Side-chain swaps in a minibinder against an SRPBCC family protein

The surface covered by the binder, on an SRPBCC family protein from Actinomycetes, comprised a helical stretch bearing hydrophobic side chains and arginines, together with neighbouring strands and loops. All structures and binding effects described here were computed, and none was measured.

Target sequence: MFVVEVQTSIDRAPAEVFAFVADQTNAPRWQQGLHEVRRLTPGPIGVGSEHMFVRRFAGRELQAVNRFVRFEPPRIVEFEIPDGWVSGRASYVVESRGAATLLLGRMEFRAAGWGRMLEPLLARVLARDARRDDERLKRLLEQHQDNPVAADPPTAAP

Starting sequence of the 85-residue minibinder: MRNVEFFYNGKLLGRFDPNDPDFEKEAEEFMEDFADLVDELLDDDDDLDLEAYTNDDGDIVVVLTIYDGDDGPDRFIILIPPPEQ

Predicted complex (target, then binder):
């Protein structure tokens, strides 16, 4: 089992950040390599909501279903990634920092069978990808009405 | 039962038989060297893509691609046969 944690400061209201991140259909706008996310369950999002994540890779279409197991707007969403060669849980926790937001991402996963030997590599790769995705998310959310840093884009949290 | 196999740009780096009594030891030793190779090739600014899928034979195929910008991408492929059901 391995754990990845990423923190990102976003100069936007916590409720705005949470609403955007909790709507999984937004994910292709900020998560690298994600072609589409479709809602599978009817009604408002909440515990039990399911989404199909679609990636296209090497001429193949790769699909995974995620299920919400915790949904406490505007603060927490947690979803499980069911059985497969990698399975586990992921969460976003939104904390207020004055008028701004600290976004806390956490993934807790395990690989099946002999794939367990790859967990140290997977942890490194996923941490790198999550940090890069969160920087993209930050830029996307801050660009509307902002005062962007003139020469350099903002640096992601640790 | 098929082998666990590791490729670098189409060339076989390692092949491990899960039925071999030394499989876990040999695979663990190789994995340390493989991780060191990936670290040597991966600069902080490089783009990285990791995807996995199940092929028609039931193997898990893990593909790691490192884009360094100057040359064609470095690509690692790992074939992981399913465990006995």
């Amino acid at each position: 089992m391995f754990v990845v944690e990423v923190q990102t400061s976003i100069d936007r209201a916590p409720a705005e950040v949470f609403a955007f991140v909790a709507d999984q259909t937004n994910a292709p706008r900020w998560q690298q390599g994600l072609h589409e996310v479709r809602r599978l369950t009817p009604g408002p999002i909440g515990v039990g909501s399911e989404h199909m994540f679609v990636r296209r890779f090497a001429g193949r279409e790769l699909q995974a279903v995620n299920r919400f197991v915790r949904f406490e707007p505007p603060r927490i969403v947690e979803f499980e990634i069911p059985d497969g060669w990698v399975s586990g849980r992921a969460s976003y926790v939104v904390e207020s920092r004055g008028a701004a937001t600290l976004l806390l991402g956490r993934m807790e996963f395990r690989a099946a069978g002999w794939g367990r030997m790859l967990e140290p590599l997977l942890a490194r790769v996923l941490a790198r990808d999550a940090r890069r995705d969160d920087e993209r998310l930050k830029r996307l959310l801050e660009q509307h009405q902002d005062n962007p840093v003139a020469a350099d884009p903002p640096t992601a949290a640790p | 039962m098929r082998n666990v196999e590791f490729f670098y740009n189409g060339k076989l780096l390692g092949r491990f038989d899960p039925n071999d009594p030394d499989f876990e030891k040999e695979a663990e030793e190789f994995m340390e060297d493989f991780a060191d190779l990936v670290d040597e090739l991966l600069d902080d600014d490089d783009d990285l893509d990791l995807e996995a899928y199940t092929n028609d034979d039931g193997d898990i195929v893990v593909v790691l691609t490192i884009y360094d910008g100057d040359d064609g991408p470095d690509r690692f492929i790992i074939l992981i046969p399913p465990p006995e059901q």

Each mutant was made from the baseline, meaning the best design up to that point, and compared with it. Swaps always refer to binder residues.

Mutant 1. I60V and P81Y were made together. Binder I60, in the fourth strand, had rested on target W85, while loop residue P81 had grazed target W114. The pair was predicted to be deleterious and was dropped. V60 now lay against target W114, and Y81 against W114 and M117, but binder P18, L50 and I78 lost their packing on target W114, L122 and L118, respectively. Those losses may have outweighed the gains, though neither swap could be blamed individually.

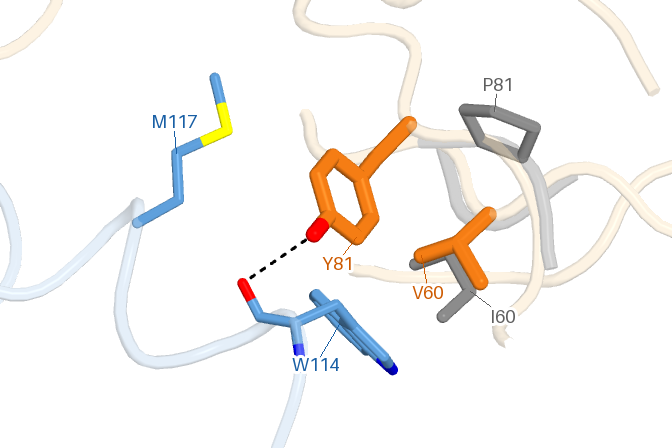
I60V and P81Y near target W114 and M117, with the old binder laid onto the new pose, old side chains in gray, new ones in orange and target residues in blue. These views use one predicted model apiece and draw its polar contacts as dashes; the text goes by what most predictions agree on, which may be fewer bonds.

Mutant 2. F6Y added a hydroxyl to a first-strand ring that had only brushed target L118. The modelled interaction got weaker, so the baseline stood. Y6 just reached target M117, while binder L50, Y53 and V63 lost contact with target L122, R60 and F57, respectively. The hydroxyl may have disturbed how the sheet sat on the target.

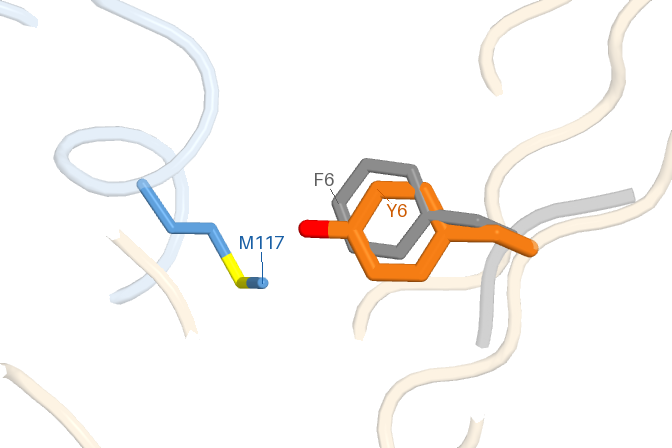
F6Y beside target M117, with the old binder laid onto the new pose.

Mutant 3. E51R was combined with I60T. In the binder's third strand, E51 had formed a salt bridge with target R55 and leaned on F57 and L62; binder I60 had touched target W85. This mutant was superior by the score and became the baseline. The pose shifted, leaving R51 in faint contact with target A58 and T60 against W114. Binder D44 gained a salt bridge to target R131, and binder L64 and I80 met target L121 and M117, although earlier contacts with W114 and M117 disappeared. The benefit probably came from the new seating as a whole and could not be assigned to either swap.

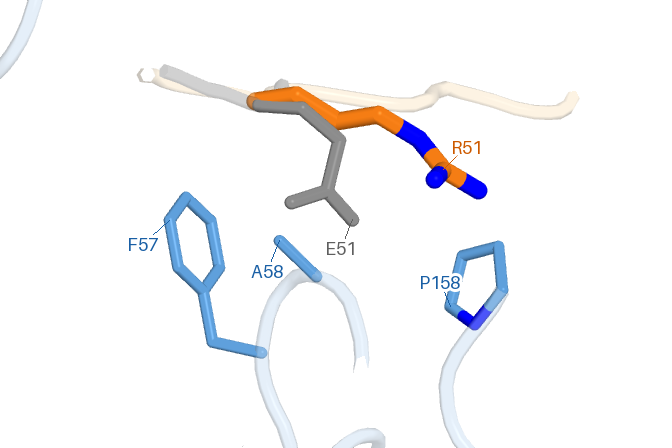
E51R with target F57, A58 and P158, the old binder laid onto the new pose.

Mutant 4. I78L moved the branch point of a fifth-strand side chain that had lightly touched target L118 and L121. It proved inferior by the score and was discarded. Binder L78 skimmed target M117 and L118. Target L121 gained binder F34 as a partner but lost A35, V38 and L64. Isoleucine, whose β-branching suits strands, may have better supported the packing around L121.

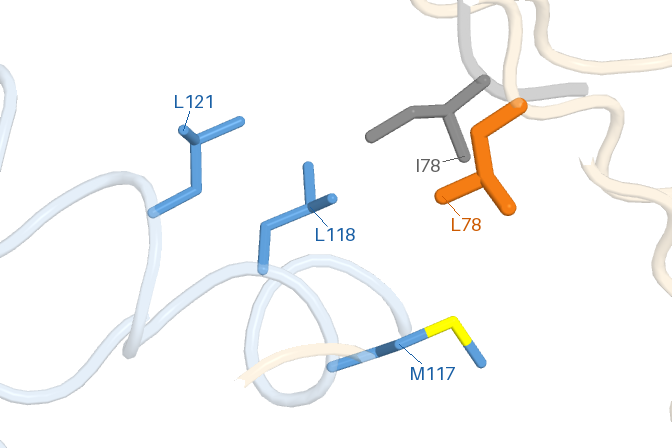
I78L among target M117, L118 and L121.

Mutant 5. E32A and D36T removed two acids from the binder's first helix. Both had made salt bridges with target R124, and E32 had also lain on P120. The predicted effect was deleterious, and the acids stayed. Neither new residue held a steady target contact, the pose moved, and binder M31 and A35 left target P120. Binder D39 took up a bridge to R124, but this apparently could not replace the original pair.

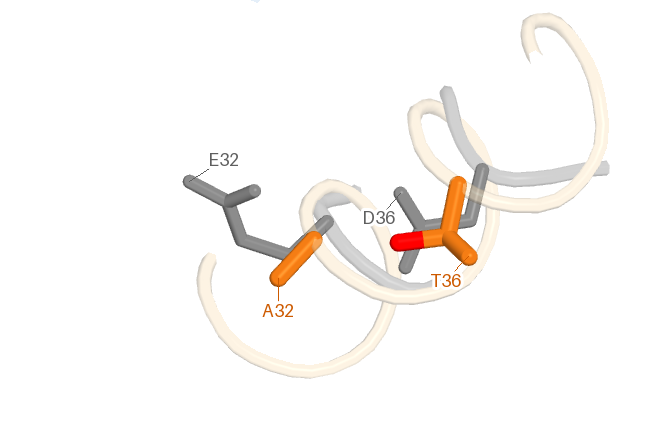
E32A and D36T, with the old binder laid onto the new pose and no target residue close enough to draw.

Mutant 6. D36W put a large aromatic ring in place of one of the helix acids bridged to target R124. The modelled interaction weakened, leaving the baseline unchanged. Binder W36 did lie against R124, but the pose shifted and the salt bridges from binder E32 to R124 and D44 to target R131 also vanished. Along with mutant 5, this suggested that charge pairing here helped hold the binder in register.

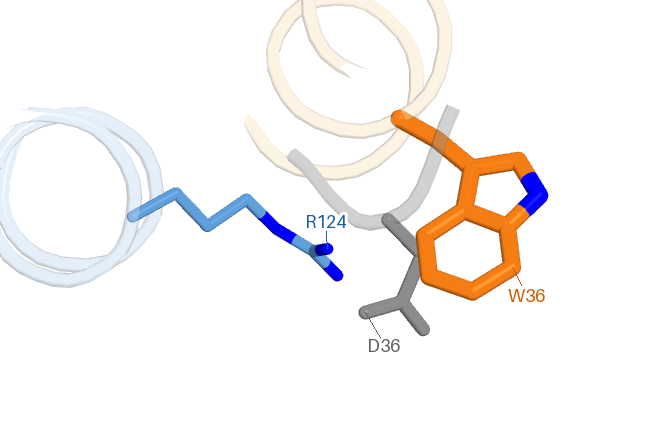
D36W next to target R124.

Mutant 7. D44S was paired with D49Q. Binder loop residue D44 had made a salt bridge with target R131 and a backbone hydrogen bond to R132, while D49, in the third strand, had scarcely reached target P158. By the score the mutant was inferior, and it was set aside. S44 kept the bond to R132 but not the bridge, and Q49 had no lasting contact. The missing charge at 44 was the likelier cause, although it was not tested alone.

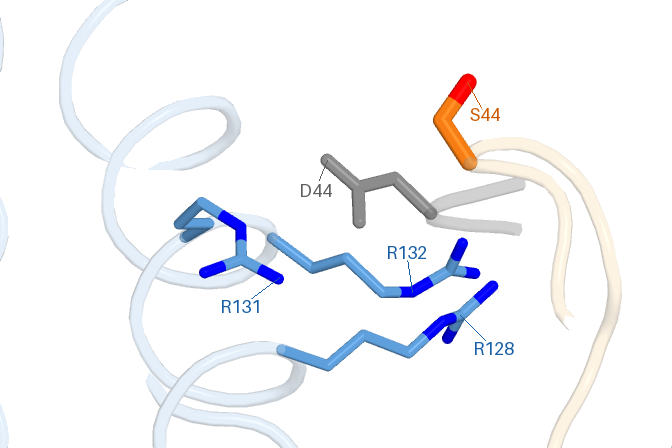
D44S with target R128, R131 and R132.

Mutant 8. A52I enlarged a third-strand residue that had no stable contact with the target in the baseline. The swap was predicted to be beneficial and was carried forward. Binder I52 nestled against target A58 and W85, paired backbone to backbone with A58, and made a backbone hydrogen bond to R60. Nearby, binder L50 gained a main-chain bond with target G59 and V62 reached L118, although binder D46 lost its bond to R132. A hydrophobic, strand-favoring side chain probably both filled space and steadied this strand against the target loop.

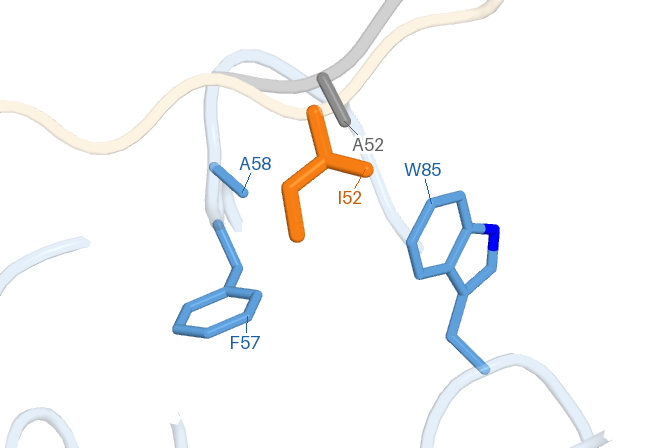
A52I with target F57, A58 and W85.

Mutant 9. D43S removed a charge from a binder loop residue at the fringe of target R128. It was predicted to be neutral and was not kept. S43 made the same glancing contact, suggesting that the carboxylate had contributed little.

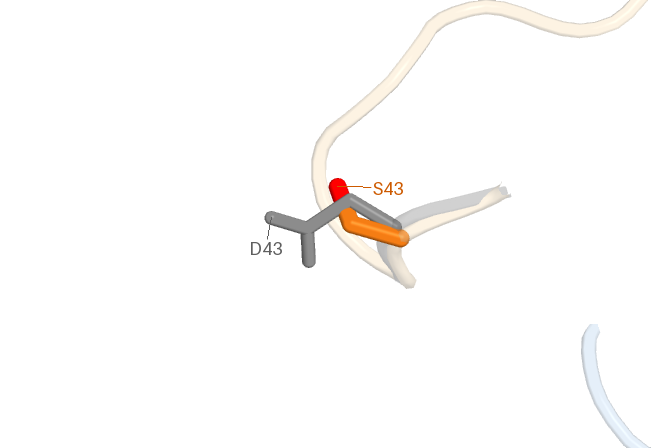
D43S, with no target residue close enough to draw.

Mutant 10. L50F introduced a ring in the third strand, where the leucine had lain against target F57 and A58 and shared a backbone hydrogen bond with G59. The modelled interaction got stronger, and this became the baseline. Binder F50 preserved all those contacts and also reached target L122 and V125, while binder I80 lost its packing on L118. The larger side chain seemed to span the hydrophobic space between the target's loop and helix.

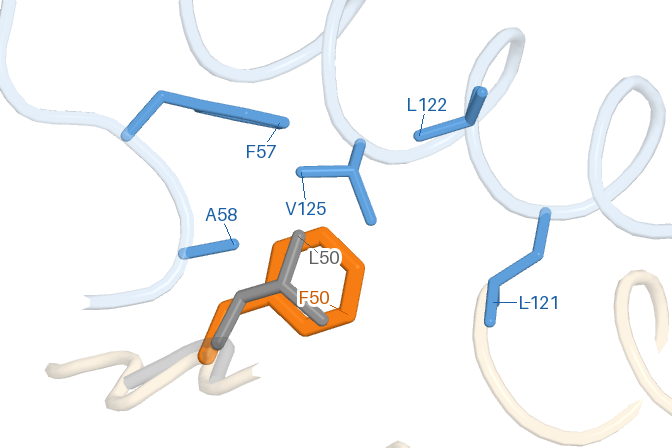
L50F amid target F57, A58, L121, L122 and V125.

Mutant 11. L42M and L48V changed two binder leucines, one in a loop and one in the third strand, that had both rested on target R128. The combination was superior by the score, and both swaps were adopted. Each new residue still touched R128, M42 also extended to target R124, and binder D44 gained a backbone hydrogen bond to R128. Flexible methionine may have fitted well along the nonpolar stems of the arginines, but its share could not be separated from that of the valine.

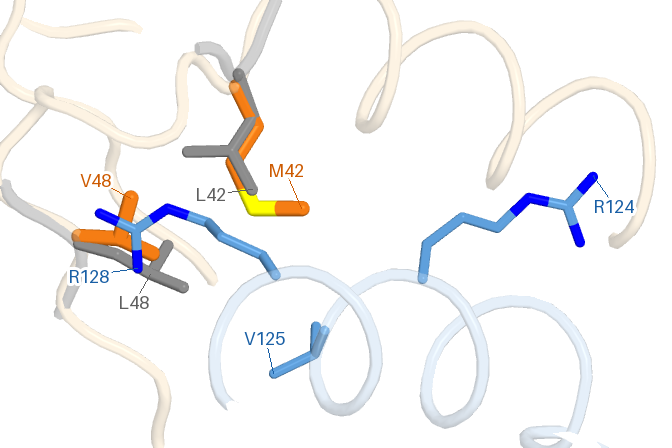
L42M and L48V with target R124, V125 and R128.

Mutant 12. I52P replaced the strand isoleucine that had contacted target A58 and W85 and made backbone hydrogen bonds with A58 and R60. The modelled interaction became far weaker, and isoleucine was retained. P52 touched target F57 and W85, but both hydrogen bonds were gone. Binder F50 also came away from target F57 and A58, and M42 from R124. Proline lacks an amide hydrogen and restricts the backbone, which probably broke the pairing with the target loop.

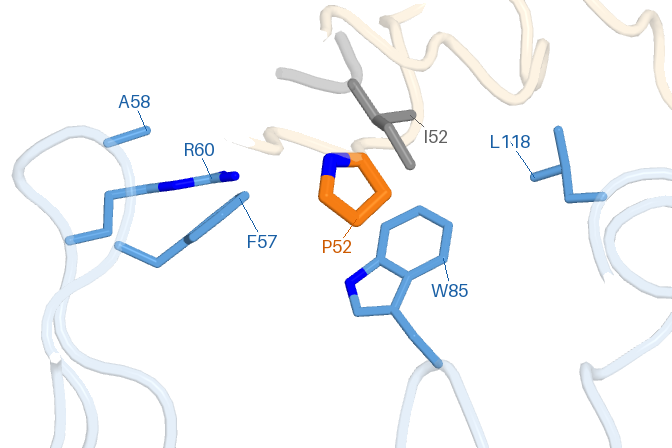
I52P with target F57, A58, R60, W85 and L118.

Mutant 13. M31A shortened a first-helix side chain that had covered target M117, L118 and P120. The score was essentially unchanged, so the baseline remained. Binder A31 only brushed M117 and P120, but binder F6 met M117 and E28 formed a salt bridge with target R116. These gains may have offset the lost packing.

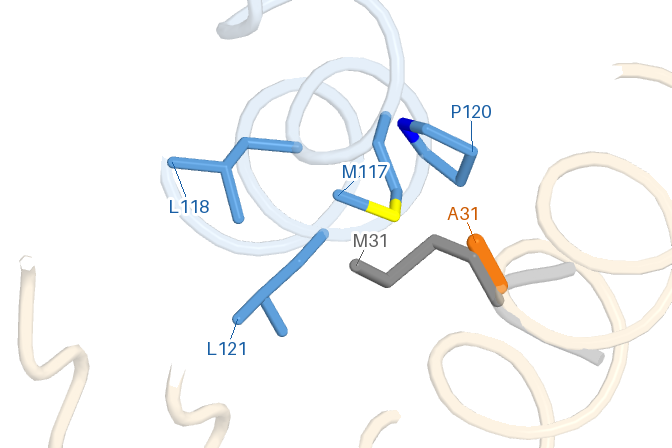
M31A facing target M117, L118, P120 and L121.

Mutant 14. D43S was tried on the current baseline, where this loop residue had a backbone hydrogen bond to target R128. The predicted effect was neutral, and the swap was left out. S43 kept the bond, as might be expected of a main-chain contact. Binder D44 lost its own bond to R128 but gained packing on target R131.

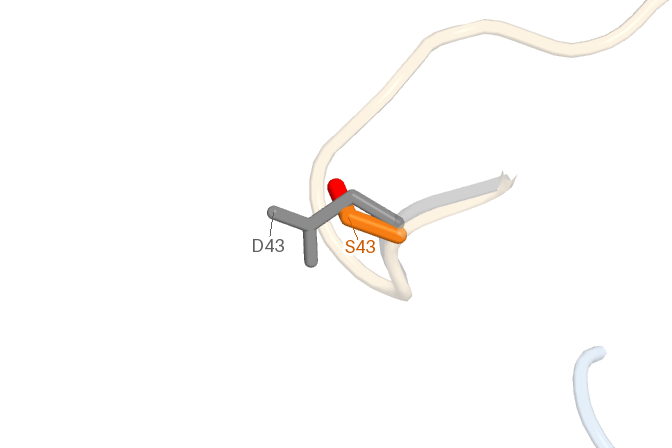
D43S in the binder, with no target residue near enough to be shown.

Mutant 15. D43S was joined by D59N. Binder D43 had bonded through its backbone to target R128, and D59, in the fourth strand, had no persistent target contact. The modelled interaction stayed about the same, and neither swap was kept. S43 held the bond, N59 remained out of contact, and binder D44 again lost its bond to R128. Neither of the removed charges appeared important.

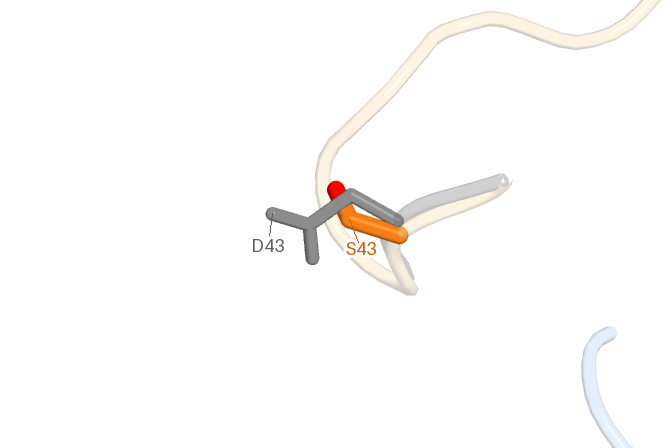
D43S, with no target residue within drawing range.

The best design overall was mutant 11, carrying L42M, L48V, L50F, E51R, A52I and I60T. It was far superior to the start by the score, and its interface was predicted with confidence.

Final sequence: MRNVEFFYNGKLLGRFDPNDPDFEKEAEEFMEDFADLVDELMDDDDDVDFRIYTNDDGDTVVVLTIYDGDDGPDRFIILIPPPEQ

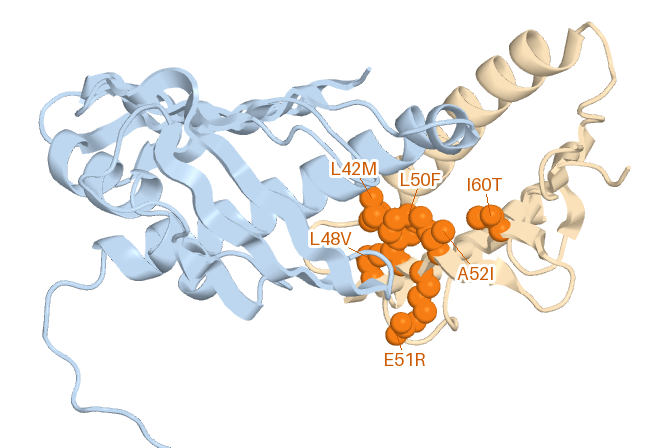
The final complex, with the target in pale blue, the binder in pale orange and side chains that differ from the start as orange spheres.

The predictions favored a binder strand paired through its backbone with the target loop at A58 and G59. On that strand they favored phenylalanine at 50, reaching target F57, L122 and V125, and a β-branched hydrophobic residue at 52, against A58 and W85. Proline at 52 was the clearest thing to avoid.

Along the target helix, they favored keeping acids at binder 32 and 36 for R124 and, less certainly, at 44 for R131. Methionine at 42 with valine at 48 suited R128, and R51 with T60 suited the final pose, though each pair was supported only jointly. Nonpolar binder residues, including V4, A35, V38, V62 and I80, covered target M117, L118, P120 and L121. Positions 31, 43 and 59 tolerated the swaps tried, whereas the predictions disfavored tyrosine at 6, leucine at 78, tryptophan at 36 and the combination of V60 with Y81.